Designing a nanobody against the sulfurtransferase TusA

The target is the sulfurtransferase TusA from Bacillales: MNIDLQLDAKGLACPMPIVRTKKAIDTLEAGQILEVTVTDKGSLADIPAWANASKNTILSQEVNGEEITFTIQKG

The starting nanobody, numbered sequentially along its chain, is: EVQLLESGGGEVQPGGSLRLSCAASGFTIEYFYMSWYRQAPGKQREWVSIIGTSGSTRYAESVKGRFTISRDNAKNTLYLQMSSLRAEDTAVYYCARGKTKEVRIRKPESYDYWGQGTLVTVKP

Here is the predicted structure of the unmutated complex.
């Protein structure tokens, strides 16, 4: 899996992880992949919901301590 | 002042190993995306590996399984462990600091500071 863009959104509280994720993924072409790391626990529900509504695909999500890492493919 | 200083390059036989170091000063490497790039003679600079602020790592397909990027935060130093070296790995290797918390991995424009480079030569 080739990541095109990495985003460090750790330490940001709602709604900033989604705002930054949307801004980052809007700079990508369809099929390109964003990796985003957050520490906001609400993002476990909010980022997948946003991805589904915006037709972007969550390829993976991993929790590592307080950090949550999503891999998202631009639709 | 931000500085990156690579070392550890040298001549090695095919199949050999080298460990490259990139000593950083003027900033804390733990808080930045850090990459290794390389430039072979007559070719454009190409991305090799990146380590993220979480410690996650990614590699170019040509080096996956043979190279390992790591860092020692206490020494503020980035490493590239290279093994199973091949002639096509001959290049000047550079470390680079991601400009922001958003990095286009394979675009040199995403990096604001570069080291001077260290030469790796894999003998034919």
């Amino acid at each position: 899996m080739n990541i095109d863009l990495q985003l460090d959104a750790k330490g940001l509280a709602c709604p900033m992880p989604i705002v930054r994720t949307k801004k980052a993924i809007d700079t990508l072409e369809a099929g390109q992949i964003l990796e985003v790391t957050v520490t906001d626990k609400g993002s476990l529900a909010d980022i997948p919901a946003w991805a589904n509504a915006s037709k972007n695909t969550i390829l993976s999500q991993e929790v590592n301590g307080e950090e949550i890492t999503f891999t998202i493919q631009k639709g | 002042e931000v500085q990156l200083l690579e070392s550890g390059g040298g001549e090695v036989q095919p199949g050999g190993s080298l460990r490259l170091s990139c000593a950083a000063s003027g900033f804390t490497i733990e808080y930045f995306y850090m990459s290794w790039y390389r430039q072979a003679p007559g070719k454009q600079r190409e991305w090799v590996s990146i380590i993220g602020t979480s410690g996650s790592t990614r590699y170019a397909e040509s080096v996956k399984g043979r190279f390992t990027i790591s860092r020692d935060n206490a020494k503020n130093t980035l490493y590239l462990q290279m093994s199973s070296l091949r002639a096509e790995d001959t290049a000047v290797y550079y470390c680079a600091r991601g400009k922001t918390k958003e990095v286009r991995i394979r675009k040199p424009e995403s990096y604001d500071y570069w080291g001077q480079g260290t030469l790796v030569t894999v003998k034919p």

All structures and binding outcomes described here come from computation rather than experiment.

The first mutant, Phe32Tyr/Ser56Thr, ranks about level with the starting nanobody, which remains the baseline. Position 32 in CDR1 makes no lasting contact with TusA, whichever ring it carries. In CDR2, Ser56 only grazes target Gln6 and Glu35, and threonine just brushes Glu35, so neither substitution alters much at the interface.

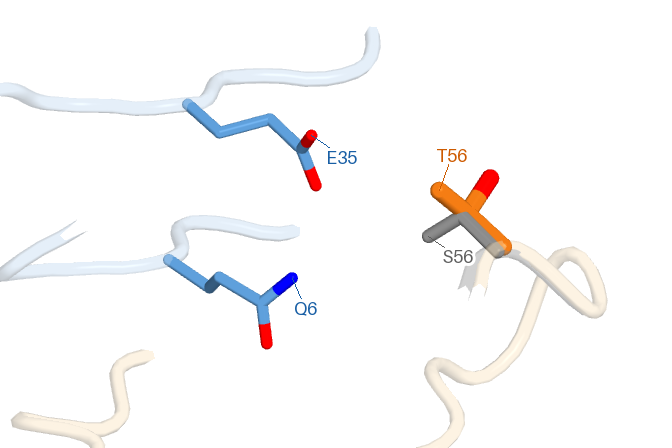
Ser56Thr is shown with the old side chain in gray, the new one in orange, and target Gln6 and Glu35 in blue. These views use one predicted model apiece and draw its polar contacts as dashes; only those that persist from model to model count as bonds in the text.

Ser56Thr on its own leaves the ranking essentially unchanged and is not kept. Threonine retains serine's hydroxyl and adds a methyl group, but again it only skims target Glu35. The extra carbon seems to find nothing useful to rest against.

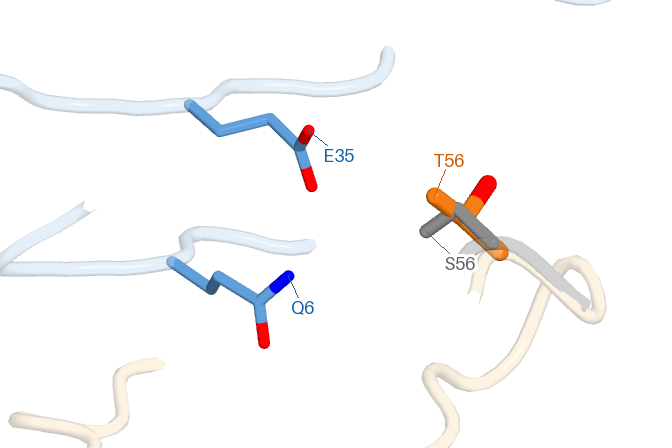
Ser56Thr appears beside target Gln6 and Glu35.

Arg104Glu, in CDR3, ranks far lower than the baseline. The arginine hydrogen-bonds to Thr27 in a target helix, including to its backbone, whereas the mutant cannot be placed reliably on TusA. Glutamate is shorter, oppositely charged and unable to donate hydrogen bonds as arginine does, any of which could matter.

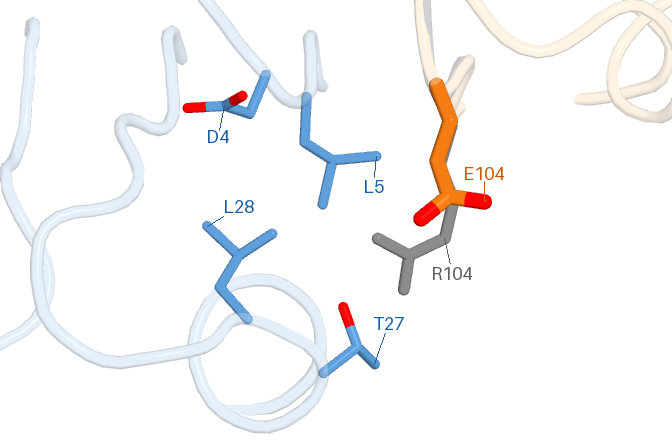
Arg104Glu is drawn with target Asp4, Leu5, Thr27 and Leu28.

With Thr53Tyr in CDR2, the modelled interaction gets much weaker. The small threonine forms hydrogen bonds with target Asp8 and Lys10, and no dependable complex emerges once it is replaced. Tyrosine also has a hydroxyl, but carries it at the far end of a large ring, probably overshooting these partners and crowding the site.

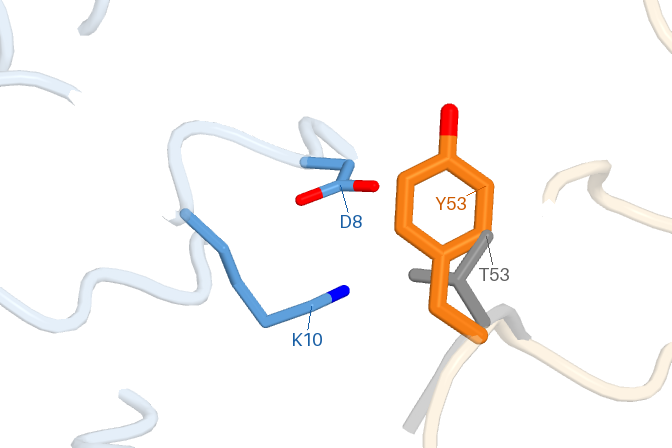
Thr53Tyr is laid onto the baseline's pose, next to target Asp8 and Lys10.

The CDR3 substitution Glu102Asp ranks far worse. Glu102 lies against target Leu5, while the aspartate mutant has no well-defined position on the target. Since the charge is the same, the likely cause is the missing methylene group: aspartate offers the leucine less hydrocarbon and holds its carboxylate closer to the backbone.

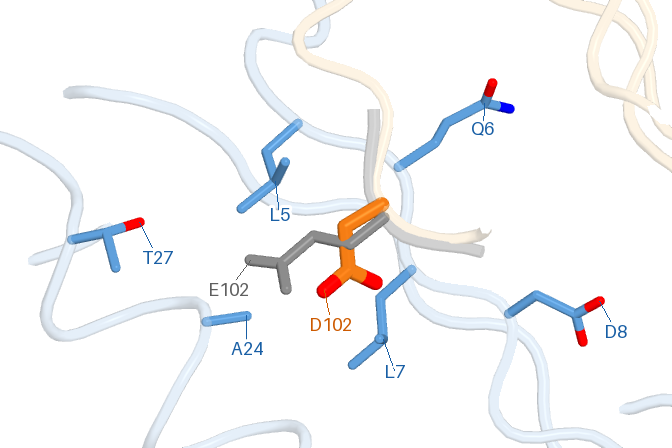
Glu102Asp is shown among target Leu5, Gln6, Leu7, Asp8, Ala24 and Thr27.

Tyr33Ala/Lys101Arg ranks higher and becomes the new baseline. In CDR1, Tyr33 rests on target Gln6 and Asp8 and hydrogen-bonds to the Asp8 backbone, and alanine keeps only a faint touch on Gln6. In CDR3, Arg101 preserves the lysine's packing and backbone pairing with Asp8, then adds a salt bridge to that residue and a hydrogen bond to the backbone of target Lys10. Arginine's broad guanidinium group suits such multiple partners and may outweigh the lost tyrosine contacts, although neither substitution is tested alone.

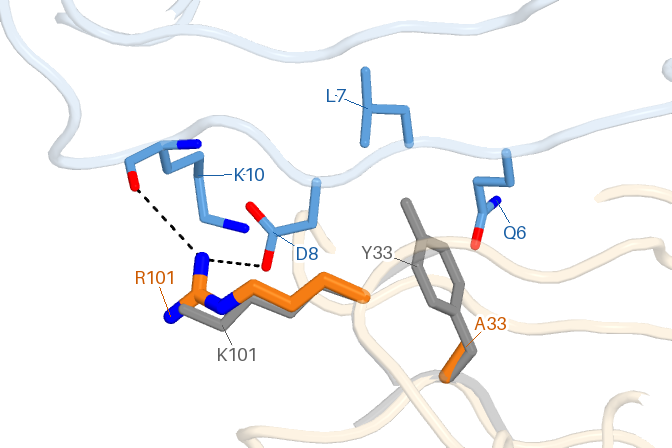
Tyr33Ala and Lys101Arg appear with target Gln6, Leu7, Asp8 and Lys10.

Against this baseline, Arg101Asn ranks much lower. Asparagine is neutral, so it cannot keep the salt bridge to target Asp8, and it is probably too short to reach the Lys10 backbone. The prediction no longer settles on a binding arrangement.

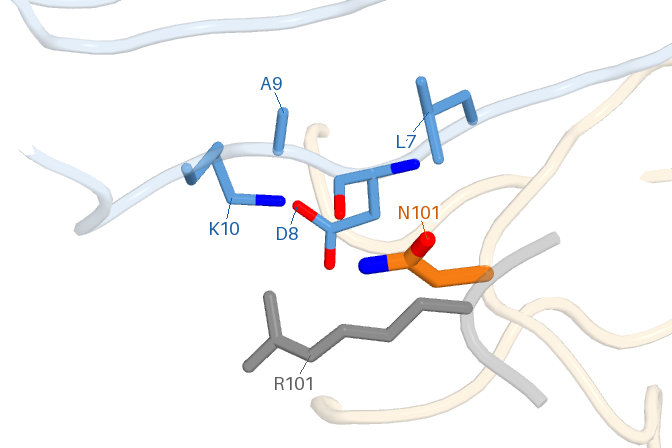
Arg101Asn is superimposed on the baseline's pose, with target Leu7, Asp8, Ala9 and Lys10.

Ser54Lys, in CDR2, weakens the modelled interaction sharply. In the current baseline the serine sits against Thr37 on a target strand, but the lysine mutant gives no trustworthy complex. A long, charged side chain may not fit where such a small one meets the surface.

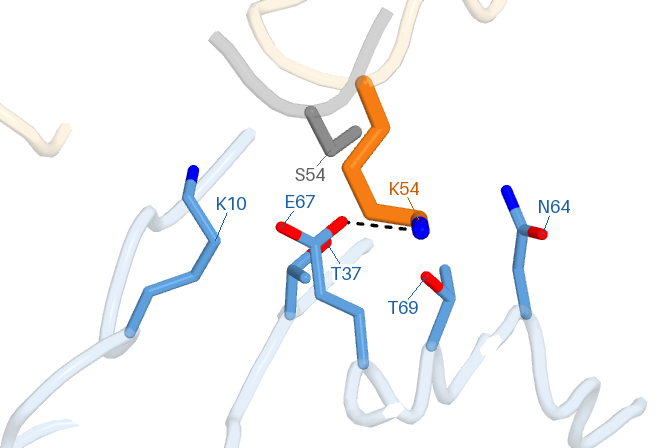
Ser54Lys is drawn near target Lys10, Thr37, Asn64, Glu67 and Thr69.

Arg101Gly ranks far below the baseline. Glycine could in principle still pair its backbone with target Asp8, yet the mutant finds no reliable placement. This suggests that the arginine side chain, with its packing, salt bridge and bond to the target's Lys10 backbone, is needed too. Glycine may also make CDR3 floppier.

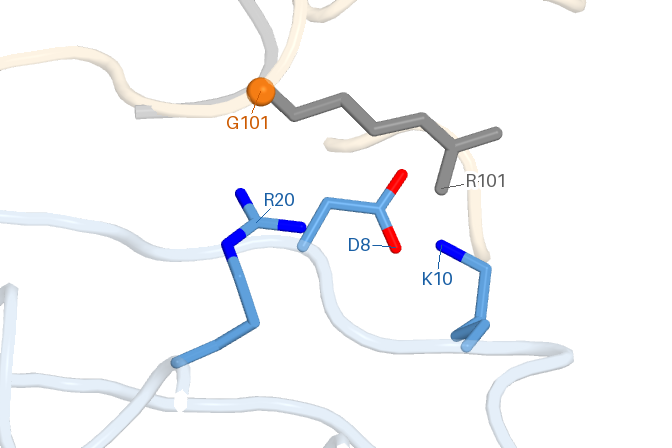
Arg101Gly is shown with target Asp8, Lys10 and Arg20.

The double mutant Arg58Ile/Ile105Asn ranks much worse. In the baseline, Arg58 of CDR2 leans on target Ile3 and forms a salt bridge with Glu35, while Ile105 of CDR3 covers target Ile3 and Gln6 and pairs its backbone with Asp4. The mutant removes the charge at one site and makes a greasy side chain polar at the other. Its binding geometry is uncertain, and either substitution or both could be responsible.

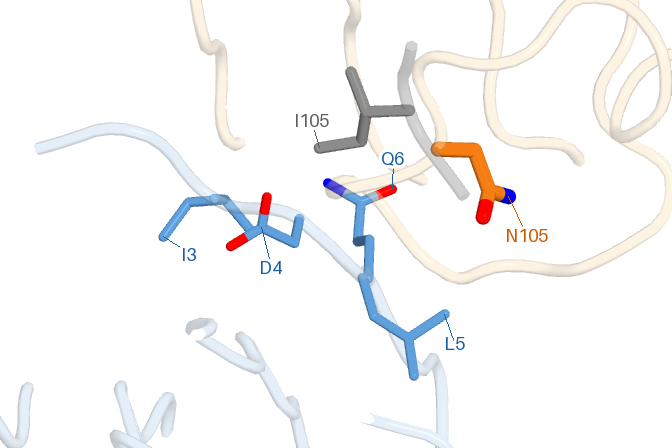
Ile105Asn is laid onto the baseline's pose, alongside target Ile3, Asp4, Leu5 and Gln6.

For Gly52Arg in CDR2, the modelled interaction is far weaker. The glycine makes only glancing contact with target Gln6, and the arginine mutant cannot be positioned with confidence. Little contact need not mean spare room: a large side chain here could push the neighbouring Thr53 away from its target partners.

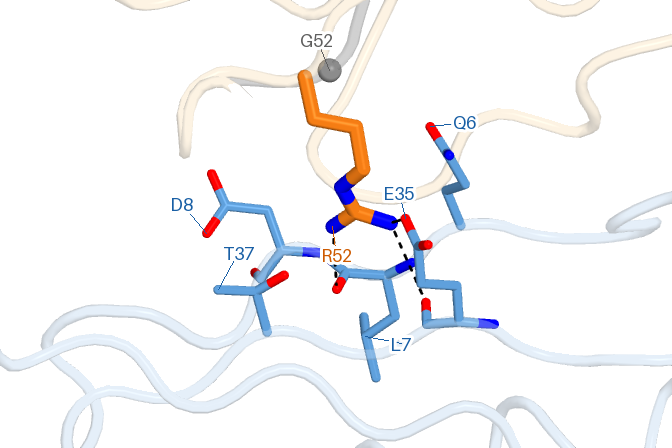
Gly52Arg appears with target Gln6, Leu7, Asp8, Glu35 and Thr37.

Glu102Leu ranks better and is carried forward. In the baseline, the glutamate lies against target Leu5, Leu7 and Ala24, all of them nonpolar. Leucine keeps the contacts with Leu5 and Leu7 and gains no new partner, so the benefit probably comes from matching a hydrophobic patch without holding a charge beside it. That reading also fits the earlier aspartate, which offers less hydrocarbon than either residue.

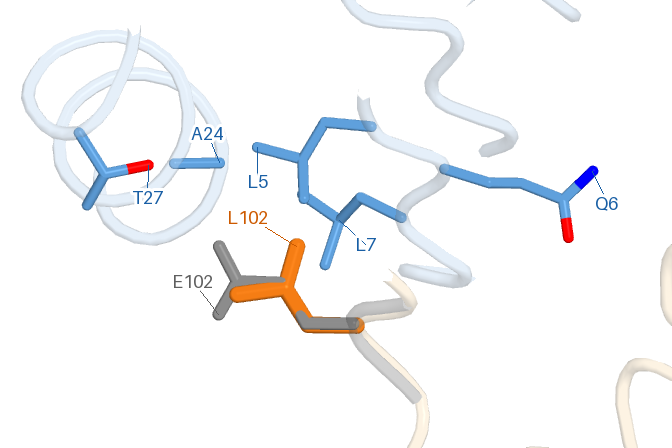
Glu102Leu is shown among target Leu5, Gln6, Leu7, Ala24 and Thr27.

Arg101Asp drops the design far down the ranking. Aspartate retains the packing and backbone pairing with target Asp8 and even forms a salt bridge with target Arg20. However, it loses the salt bridge to Asp8 and the arginine's further hydrogen bonds to the Asp8 and Lys10 backbone. The new ion pair apparently cannot make up for those losses and for placing like charges side by side.

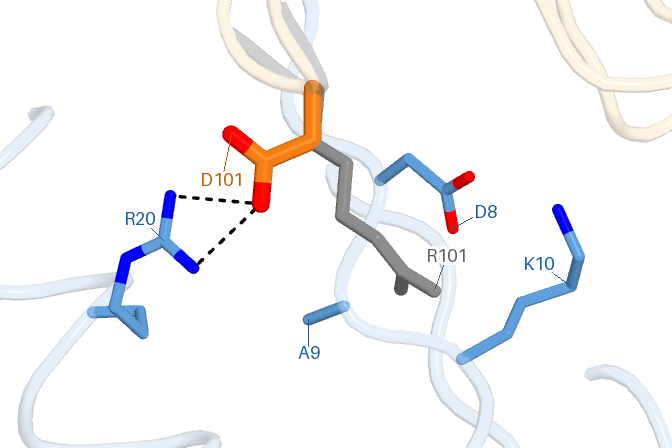
Arg101Asp is drawn with target Asp8, Ala9, Lys10 and Arg20.

Ser54Lys, now made in the baseline containing Leu102, again ranks far worse. The serine still rests on target Thr37, and lysine once more leaves the complex poorly defined. Seeing this in both backgrounds supports the idea of a local misfit.

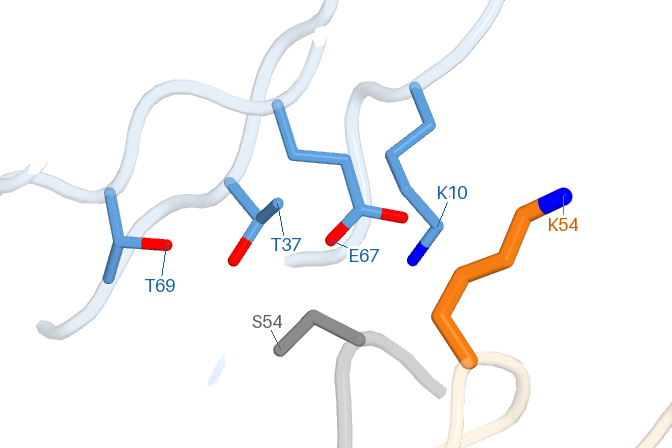
Ser54Lys appears beside target Lys10, Thr37, Glu67 and Thr69.

With Arg58His, the modelled interaction gets much stronger, and this mutant becomes the baseline. Histidine keeps the arginine's contact with target Ile3 and trades the Glu35 salt bridge for a hydrogen bond and direct packing against that glutamate. A compact ring may fit this spot more snugly than a long, flexible chain, though the contacts alone do not explain so large a gain.

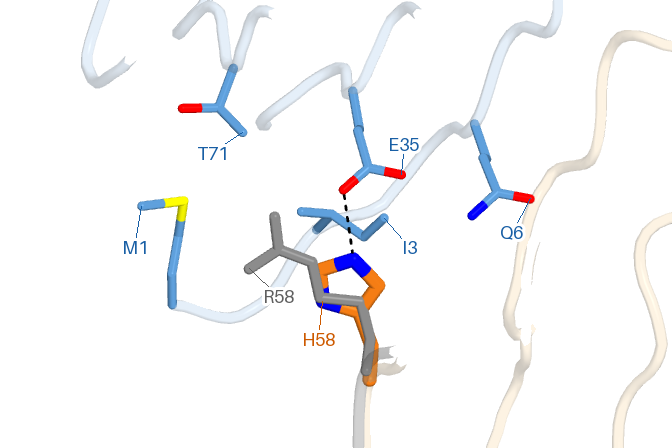
Arg58His is shown with target Met1, Ile3, Gln6, Glu35 and Thr71.

Leu102Asn ranks much lower. Asparagine still touches target Leu5 and Leu7, and the nanobody's Ser56 even gains a hydrogen bond to target Gln6. Because asparagine is close to leucine in size, polarity is the likely problem. Like aspartate, it puts a polar group near the backbone, against side chains that cannot hydrogen-bond to it.

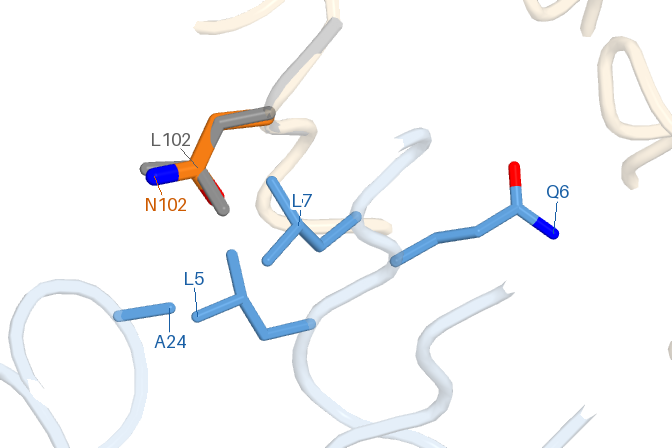
Leu102Asn is drawn with target Leu5, Gln6, Leu7 and Ala24.

Tyr59Trp, in CDR2, ranks about the same as the baseline and is not adopted. Both aromatic residues only brush target Asn2. At the rim of the interface, the larger ring appears to have little to gain or disturb.

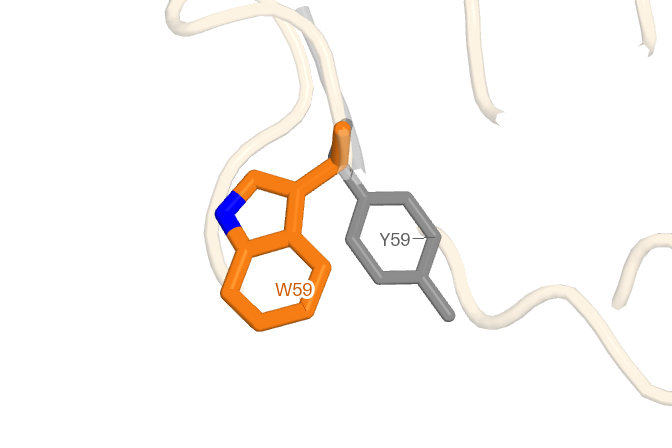
Tyr59Trp is shown alone, with no target residue close enough to be drawn.

Gly52Ser/Ile105Pro makes the modelled interaction far weaker. Ser52 merely grazes target Gln6 and Glu35. Pro105 still lies against target Ile3 and Asp4, but loses the Gln6 contact and the backbone hydrogen bond with Asp4. Next door, the nanobody's Arg106 loses its bond to the Ile3 backbone and its packing against Asp4. Proline has no backbone NH to donate, so disrupted strand pairing is a plausible cause, although a contribution from Ser52 cannot be excluded.

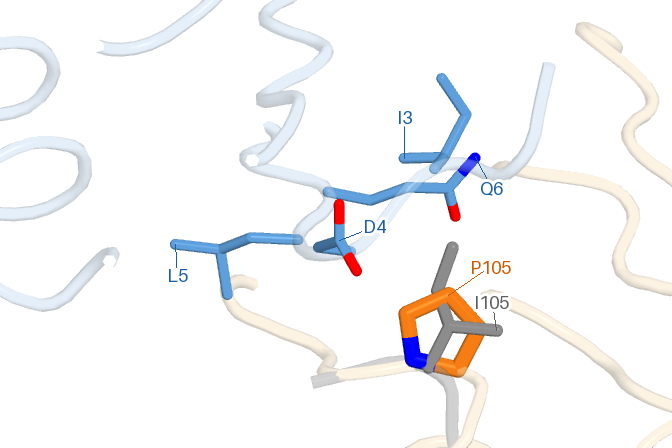
Ile105Pro appears with target Ile3, Asp4, Leu5 and Gln6.

The best design overall carries Tyr33Ala/Arg58His/Lys101Arg/Glu102Leu and ranks far higher than the starting nanobody, with a confidently predicted interface. Its sequence is: EVQLLESGGGEVQPGGSLRLSCAASGFTIEYFAMSWYRQAPGKQREWVSIIGTSGSTHYAESVKGRFTISRDNAKNTLYLQMSSLRAEDTAVYYCARGKTRLVRIRKPESYDYWGQGTLVTVKP

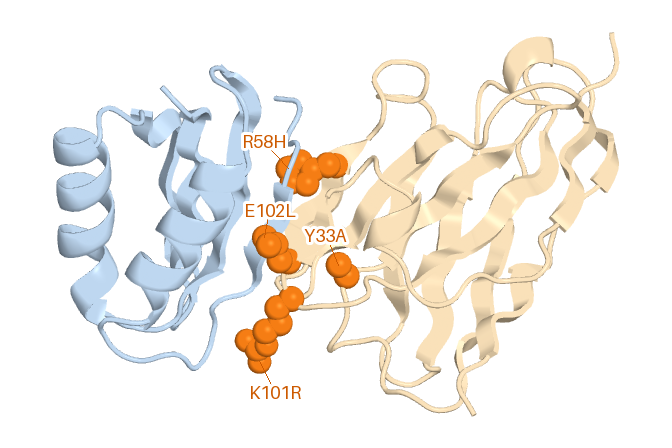
The whole final complex is shown with TusA in pale blue, the nanobody in pale orange, and the side chains that differ from the start as orange spheres.

The predictions favor a binder whose CDR3 runs alongside the first strand of TusA, with the backbones of binder residues 101, 103 and 105 paired to target Asp8, Gln6 and Asp4. Along that stretch, position 101 does best with a long, positive side chain, arginine, to engage target Asp8 and the Lys10 backbone. Position 102 prefers a hydrophobic one, leucine, against target Leu5 and Leu7. The best design also keeps Arg104 bonded to target Thr27, the nonpolar Ile105 over target Ile3, and Arg106 in a salt bridge with target Asp4, although alternatives to Val103 and Arg106 are untested.

In CDR2, the predictions favor histidine at 58 against target Ile3 and Glu35, and small residues at 52 to 54, where Thr53 hydrogen-bonds to target Asp8 and Lys10 and Ser54 meets Thr37. Conservative substitutions at 32, 56 and 59 make little difference, and Tyr33 can be given up, at least alongside Arg101. The models argue against bulky residues at 52 to 54, short or acidic ones at 101, short polar ones at 102 and a negative charge at 104. Asparagine and proline at 105 also look best avoided, though that evidence comes only from double mutants.